# Design review: a minibinder against plant anthranilate synthase

Target, anthranilate synthase from green plants (possibly a single domain): MQPAGILVSPGPGRPEDSGISLEIVERLGPLGIPVFGVCMGHQCIGQVFGADVVRAPCGVMHGKSSPVFHKDIGVLEGLPNPFKAARYHSLVLSEPSVPEDLEVTAWTSDGTIMGCRHRRFPNVQGVQFHPESVITDNGMLIVSNFVKTLKLAVPQ

Starting binder, 67 residues: QREEEMRLMNEFQALMKILDERLIKAYDIEDKSGDSKERREAREEIDKLMMIVGMSWARYIMDLANL

Predicted structure:
């Protein structure tokens, strides 16, 4: 089966509690299928490619917003820099554990990772914050950016 | 078409507003309540709401992709 794209959505618990999400990212990401992970999905992408998921050094962020700085690439292309984003998490990717193959694409001012993209499989990307939330400024542009990748991935 | 895209977005954002409000309340209880039963019930609500967010987000994305 080769779907047009894969969305790894927010869910309860740690990446290993996600059911089949880790397996899906691991198997389908390297095939060039668009993959977008949100919150726990971002953590799944990190873990599949070798990063550690740890408790956030900044503490628990539940129902709060933060300015997010970013590299203006992938799903983040065209967003204000920084922009306000909704956070509902206690876990993050550990910055020292991020492998060479993952590019950190977004962060808060204290260095907490807020997004990543695989360098060799740029179709695989994620964000730690919640673009679906009405609290996140310009979250719908992030949606539009991902939808564009889905439409480009469908061959003639 | 832009009219259908706008309708899908408006419906999704209305749902997300409701879910955000409930999530904020449930997290506030989990973070501040001194009663362990209340914290457990709040965590169960959070987990349920996050599943609904995930399913709704996925449906919205797929509906947009199929326009």
């Amino acid at each position: 089966m080769q779907p047009a794209g894969i969305l790894v959505s927010p869910g309860p618990g740690r990446p290993e509690d996600s059911g089949i999400s880790l397996e899906i990212v691991e198997r389908l990401g390297p095939l060039g299928i668009p993959v977008f992970g949100v919150c726990m999905g971002h953590q799944c992408i990190g873990q599949v490619f070798g990063a550690d998921v740890v408790r956030a050094p900044c503490g628990v962020m539940h129902g709060k917003s933060s300015p997010v700085f970013h590299k203006d690439i992938g799903v983040l292309e065209g967003l204000p820099n920084p922009f306000k984003a909704a956070r509902y998490h206690s876990l993050v990717l550990s910055e020292p554990s991020v492998p060479e193959d993952l590019e950190v694409t977004a962060w808060t001012s204290d260095g907490t990772i807020m997004g990543c993209r695989h360098r060799r499989f740029p179709n695989v990307q994620g964000v730690q914050f919640h673009p679906e939330s009405v609290i996140t400024d310009n979250g719908m542009l992030i949606v539009s950016n991902f939808v564009k990748t889905l439409k480009l991935a469908v061959p003639q | 078409q832009r009219e259908e895209e706008m309708r899908l977005m408006n419906e999704f954002q209305a749902l997300m507003k409701i879910l955000d409000e409930r999530l904020i309340k449930a997290y506030d209880i989990e973070d501040k309540s001194g009663d362990s039963k209340e914290r457990r019930e709040a965590r169960e609500e959070i987990d349920k709401l996050m599943m609904i967010v995930g399913m709704s987000w996925a449906r919205y994305i797929m509906d947009l992709a199929n326009l």

Two binder helices lay across the site. On the target, a largely hydrophobic patch (Leu7, Met140, Val143, Phe146, Val147) adjoined the loop residues His130 to Ile135, with Pro10, Pro12, His62 and Tyr88 also in reach. All structures and effects described here are model predictions, plausible but untested by experiment.

## 1. Met9→Glu

Met9, in the binder's first helix, rested against target Met140. Predicted affinity was essentially unchanged. Glutamate kept that contact, suggesting that its methylene groups could stand in for methionine's. The starting design remained the current lead.

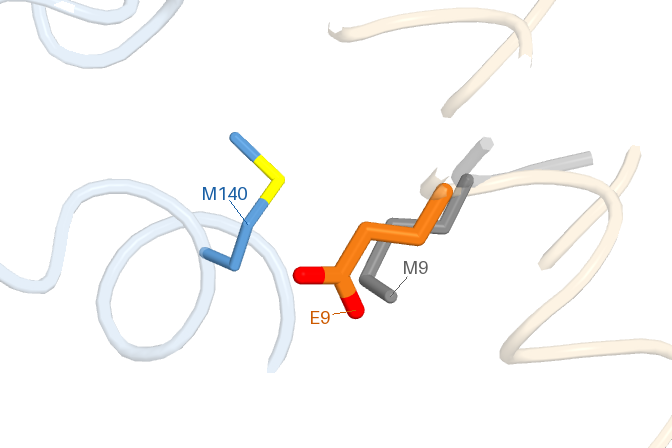
Met9→Glu beside target Met140, with the old side chain gray, the new one orange and target residues blue. Dashes in these pictures mark polar contacts in a single prediction; only those that persist from model to model count as bonds in the text.

## 2. Asp20→Phe

Asp20, in the first helix, hydrogen-bonded to target Tyr88, Ser133 and the backbone of Val134. The calculation disfavored this mutant, and it was dropped. Phenylalanine lay against target Tyr88, His130, Glu132 and Ser133, but the added packing probably could not repay the lost hydrogen bonds.

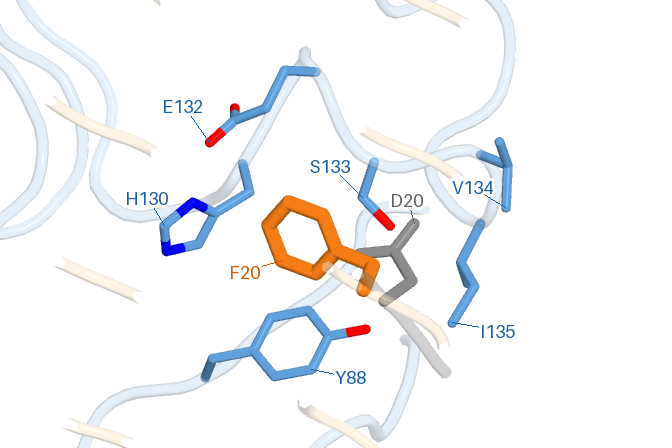
Asp20→Phe with target Tyr88, His130, Glu132, Ser133 and Val134.

## 3. Tyr60→Leu

Tyr60, in the binder's second helix, covered target Met140 and Val143. Predicted affinity rose, and the mutant became the current lead. Leucine only grazed Val143, while binder Trp57 gained a hydrogen bond to target Glu132 and binder Ile61 lost touch with target Val147. A smaller side chain may have let the helix settle better, though the contacts leave the cause unclear.

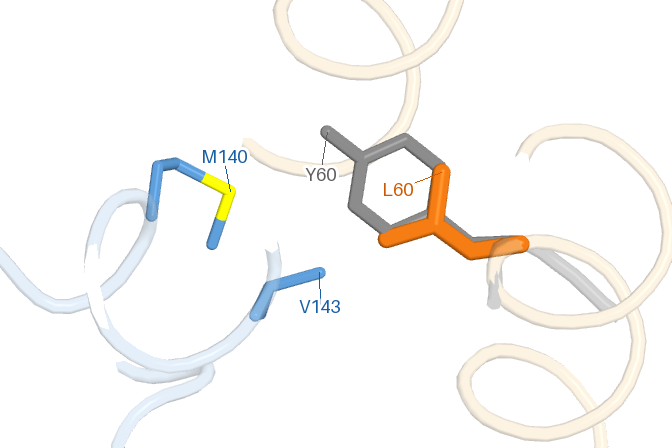
Tyr60→Leu with target Met140 and Val143.

## 4. Met9→Lys

Binder Met9 still leaned on target Met140. With lysine there, the design ranked about level with the current lead, which stayed. Lysine preserved the contact and added a hydrogen bond to target Ser144, perhaps worth little because water competes for such partners.

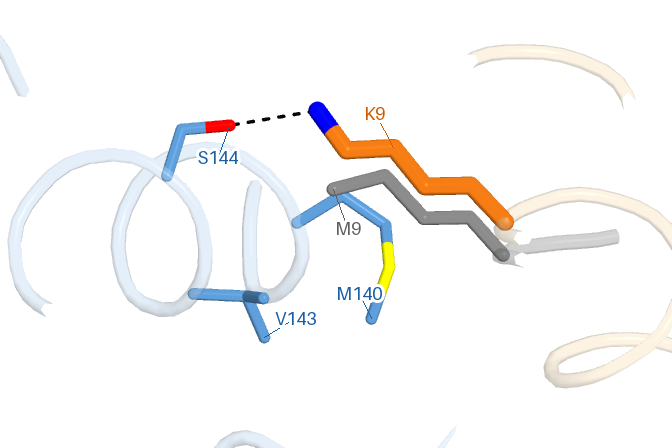
Met9→Lys with target Met140, Val143 and Ser144.

## 5. Met50→Trp

Met50, in the second helix, touched target Tyr88 and His130. The modelled interaction got stronger, and Trp50 was carried forward alongside Leu60. Tryptophan retained both partners and reached target Pro10, while binder Ile24 met target Gly63. The broad indole probably suited this cluster of rings better than a thin, flexible chain did.

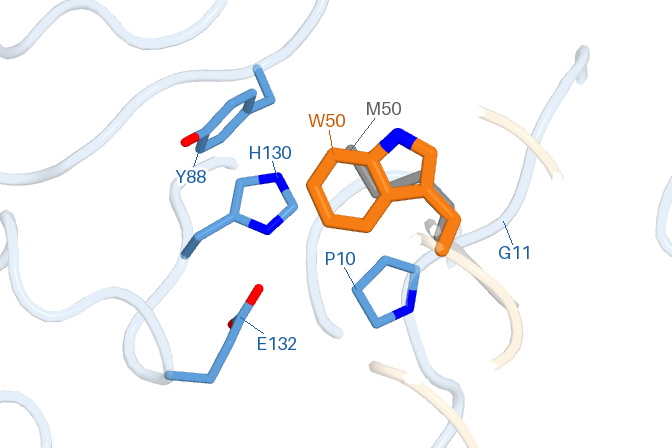
Met50→Trp with target Pro10, Tyr88 and His130.

## 6. Asp20→Ile

Binder Asp20 still made its hydrogen bonds to target Tyr88, Ser133 and Val134. Predicted affinity fell sharply, and the edit was discarded. Isoleucine touched Tyr88 and Ser133 without bonding to either, and binder Leu23 and Tyr27 both lost contact with Tyr88. As with phenylalanine, a nonpolar side chain likely left the target's polar groups without a partner.

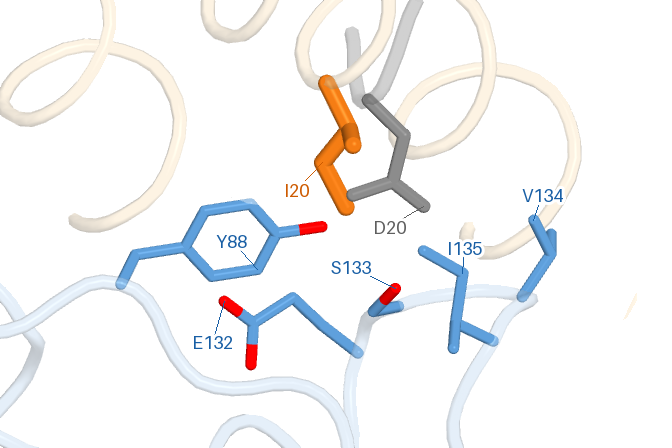
Asp20→Ile with target Tyr88, Ser133 and Val134.

## 7. Met9→Lys

This edit returned on the design carrying Trp50, where binder Met9 contacted target Met140. The calculation showed no real preference, so methionine stayed. Lysine again touched Met140 and hydrogen-bonded to target Ser144, with no evident net benefit.

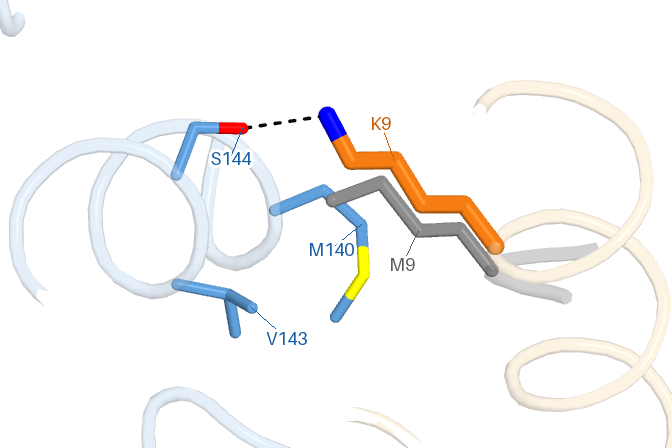
Met9→Lys near target Met140, Val143 and Ser144.

## 8. Leu64→Trp

Leu64, near the end of the second helix, sat against target Val147, and its backbone hydrogen-bonded to target Lys151. Predicted affinity held steady, and the current lead was retained. Tryptophan spread over target Val143, Ser144 and Val147 but lost the backbone bond, so gain and loss may have cancelled.

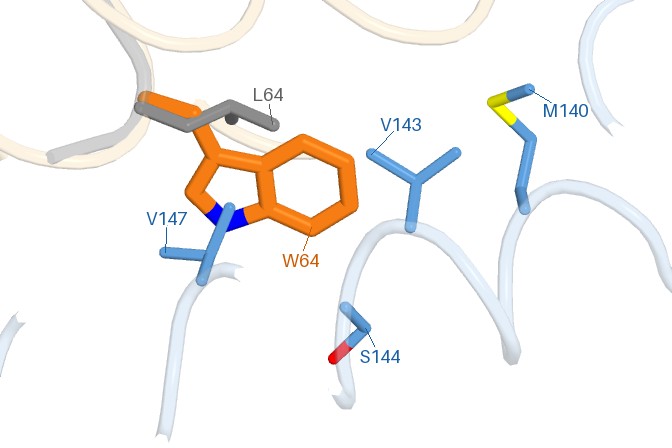
Leu64→Trp with target Val143, Ser144 and Val147.

## 9. Trp50→Phe

Binder Trp50 nestled against target Pro10, Tyr88 and His130. The mutant ranked lower, so tryptophan was kept. Phenylalanine reached the same residues, although binder Ile24 parted from target Gly63. Since methionine had also trailed tryptophan, the indole's larger surface probably mattered more than aromatic character alone.

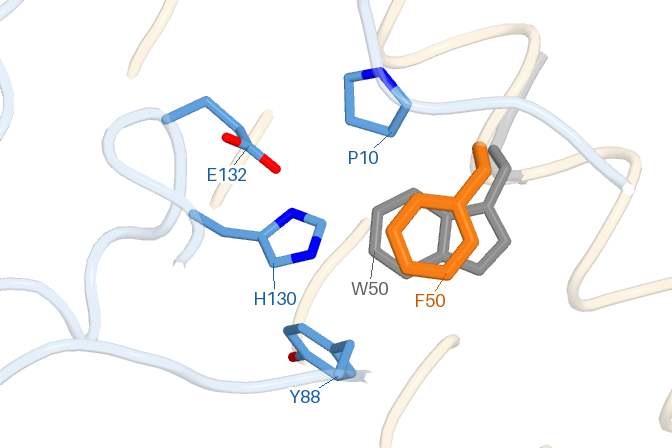
Trp50→Phe with target Pro10, Tyr88 and His130.

## 10. Asp20→Glu

Binder Asp20 linked target Tyr88, Ser133 and the Val134 backbone through hydrogen bonds. The modelled interaction was about as strong with glutamate, leaving the current lead in place. Glutamate preserved all of those bonds and also reached target Ile135. Set beside phenylalanine and isoleucine, this suggested that the carboxylate mattered more than its exact reach.

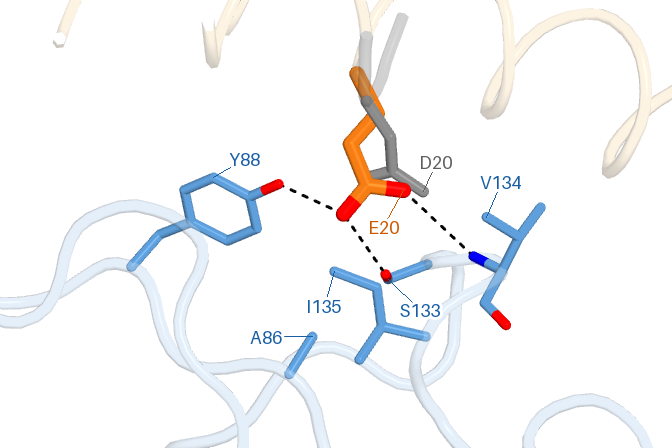
Asp20→Glu with target Tyr88, Ser133, Val134 and Ile135.

## 11. Trp57→Leu

Trp57, in the second helix, contacted target Leu7, Val38, Pro131, Glu132 and Val143, with a hydrogen bond to Glu132. The calculation favored the mutant, which became the current lead. Leucine touched only Leu7 and Glu132, but binder Leu60 now met target Met140 and binder Ile61 met target Leu7. The indole may have been too bulky here, holding its neighbors off the hydrophobic patch.

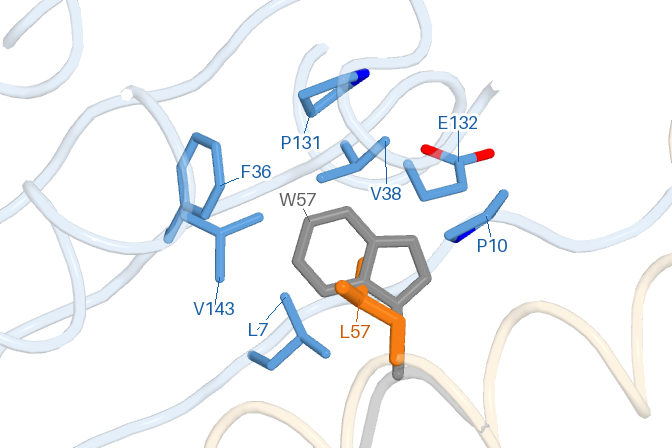
Trp57→Leu with target Leu7, Val38, Pro131, Glu132 and Val143.

## 12. Asp47→Gly

Asp47, in the second helix, abutted target Pro12. Removing the side chain made little difference to predicted affinity, and the edit was not adopted. Glycine scarcely reached Pro12, while binder Trp50 picked up target Gly11 and Pro12, possibly making up for the loss.

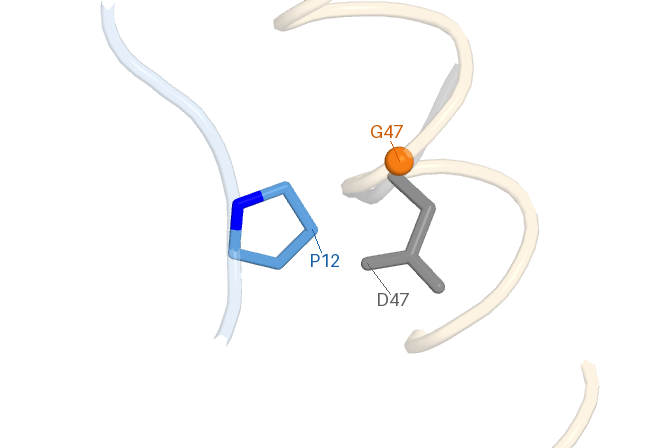
Asp47→Gly beside target Pro12.

## 13. Met9→Lys

In the design now carrying Leu57, binder Met9 remained against target Met140. The mutant ranked roughly even, and the current lead stood. Lysine made the same Met140 contact and target Ser144 hydrogen bond as before, reinforcing the impression of a tolerant position.

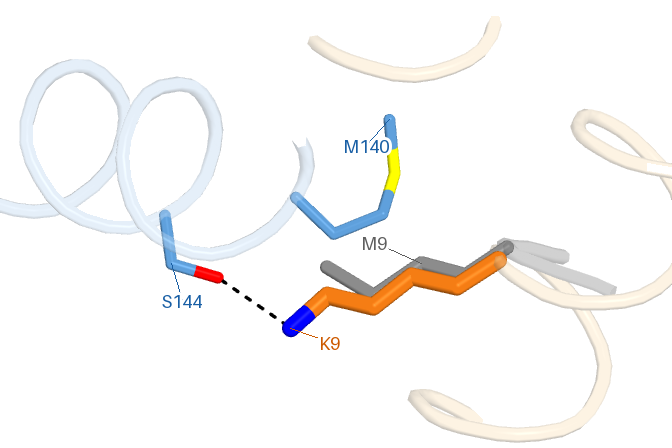
Met9→Lys with target Met140 and Ser144.

## 14. Asp35→Ser

Asp35, in the loop between the binder's helices, had no lasting contact with the target. Predicted affinity stayed about the same, and aspartate was retained. Serine also remained clear of the target, which likely explains the indifference.

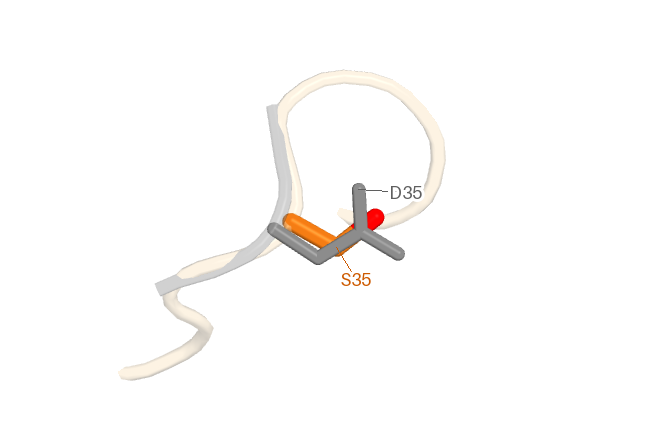
Asp35→Ser, with no target residue near enough to be drawn.

## 15. Gln13→Met

Gln13, in the first helix, lay against target Met140. The edit was neither favored nor disfavored by the calculation and was not kept. Methionine touched target Val134 as well as Met140, and binder Asp20 packed against Val134. The contacts do not explain why this extra packing brought no gain.

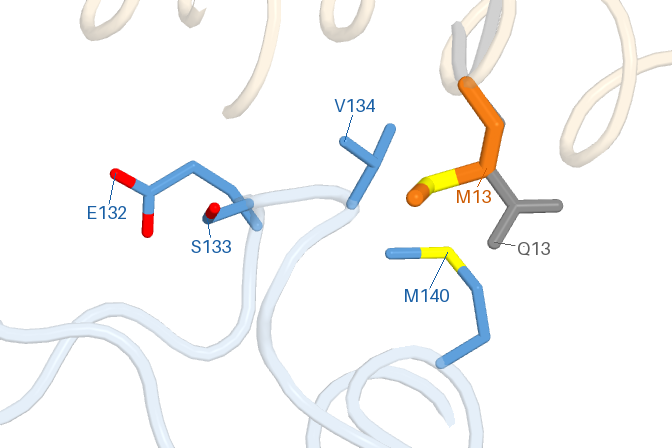
Gln13→Met with target Val134 and Met140.

## 16. Asp20→Glu

Binder Asp20 still hydrogen-bonded to target Tyr88, Ser133 and Val134 when this edit was repeated with Leu57 present. Predicted affinity was again comparable, so the current lead stayed. Glutamate maintained the bonds and touched target Ile135, while binder Leu23 and Ile24 lost target Tyr88 and Gly63, respectively. The preserved carboxylate probably accounted for the tolerance.

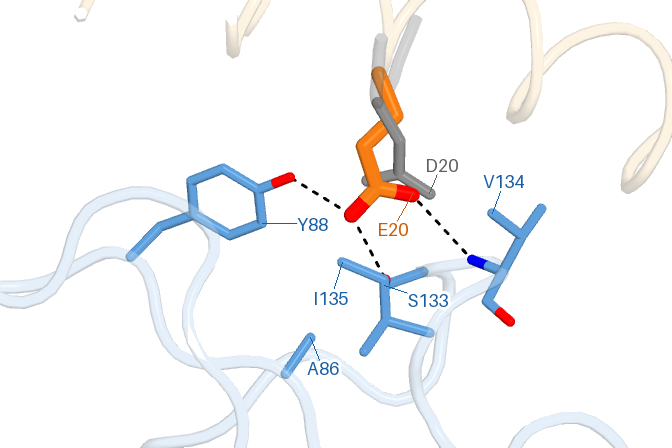
Asp20→Glu near target Tyr88, Ser133, Val134 and Ile135.

## The best design

The best design combined Met50→Trp + Trp57→Leu + Tyr60→Leu, all in the second helix. Its predicted affinity was much higher than that of the starting binder, and its interface was modelled with confidence.

Final sequence: QREEEMRLMNEFQALMKILDERLIKAYDIEDKSGDSKERREAREEIDKLWMIVGMSLARLIMDLANL

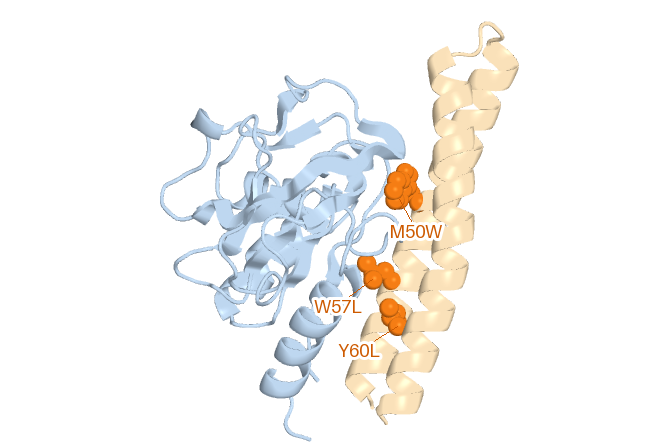
The final complex, with the target pale blue, the binder pale orange and side chains that differ from the start as orange spheres.

## What this target wants

The predictions favor a carboxylate, either Asp or Glu, at binder position 20, hydrogen-bonded to target Tyr88, Ser133 and the Val134 backbone. At position 50 they favor tryptophan, set against target Pro10, Tyr88 and His130. At 57 and 60 they favor leucine, facing target Leu7 and Met140, respectively.

Binder Phe12, Met16, Leu23, Ile24, Tyr27, Val53 and Ile61 supplied further packing, and Asp31 hydrogen-bonded to target His62, but none of these was varied. Positions 9, 13, 35, 47 and 64 tolerated the replacements tried, without a predicted gain.

The calculations argue against nonpolar residues at 20, the smaller Met or Phe at 50, and the original bulky aromatics at 57 and 60. They favor matching each side chain's size and polarity to its spot over simply adding contacts.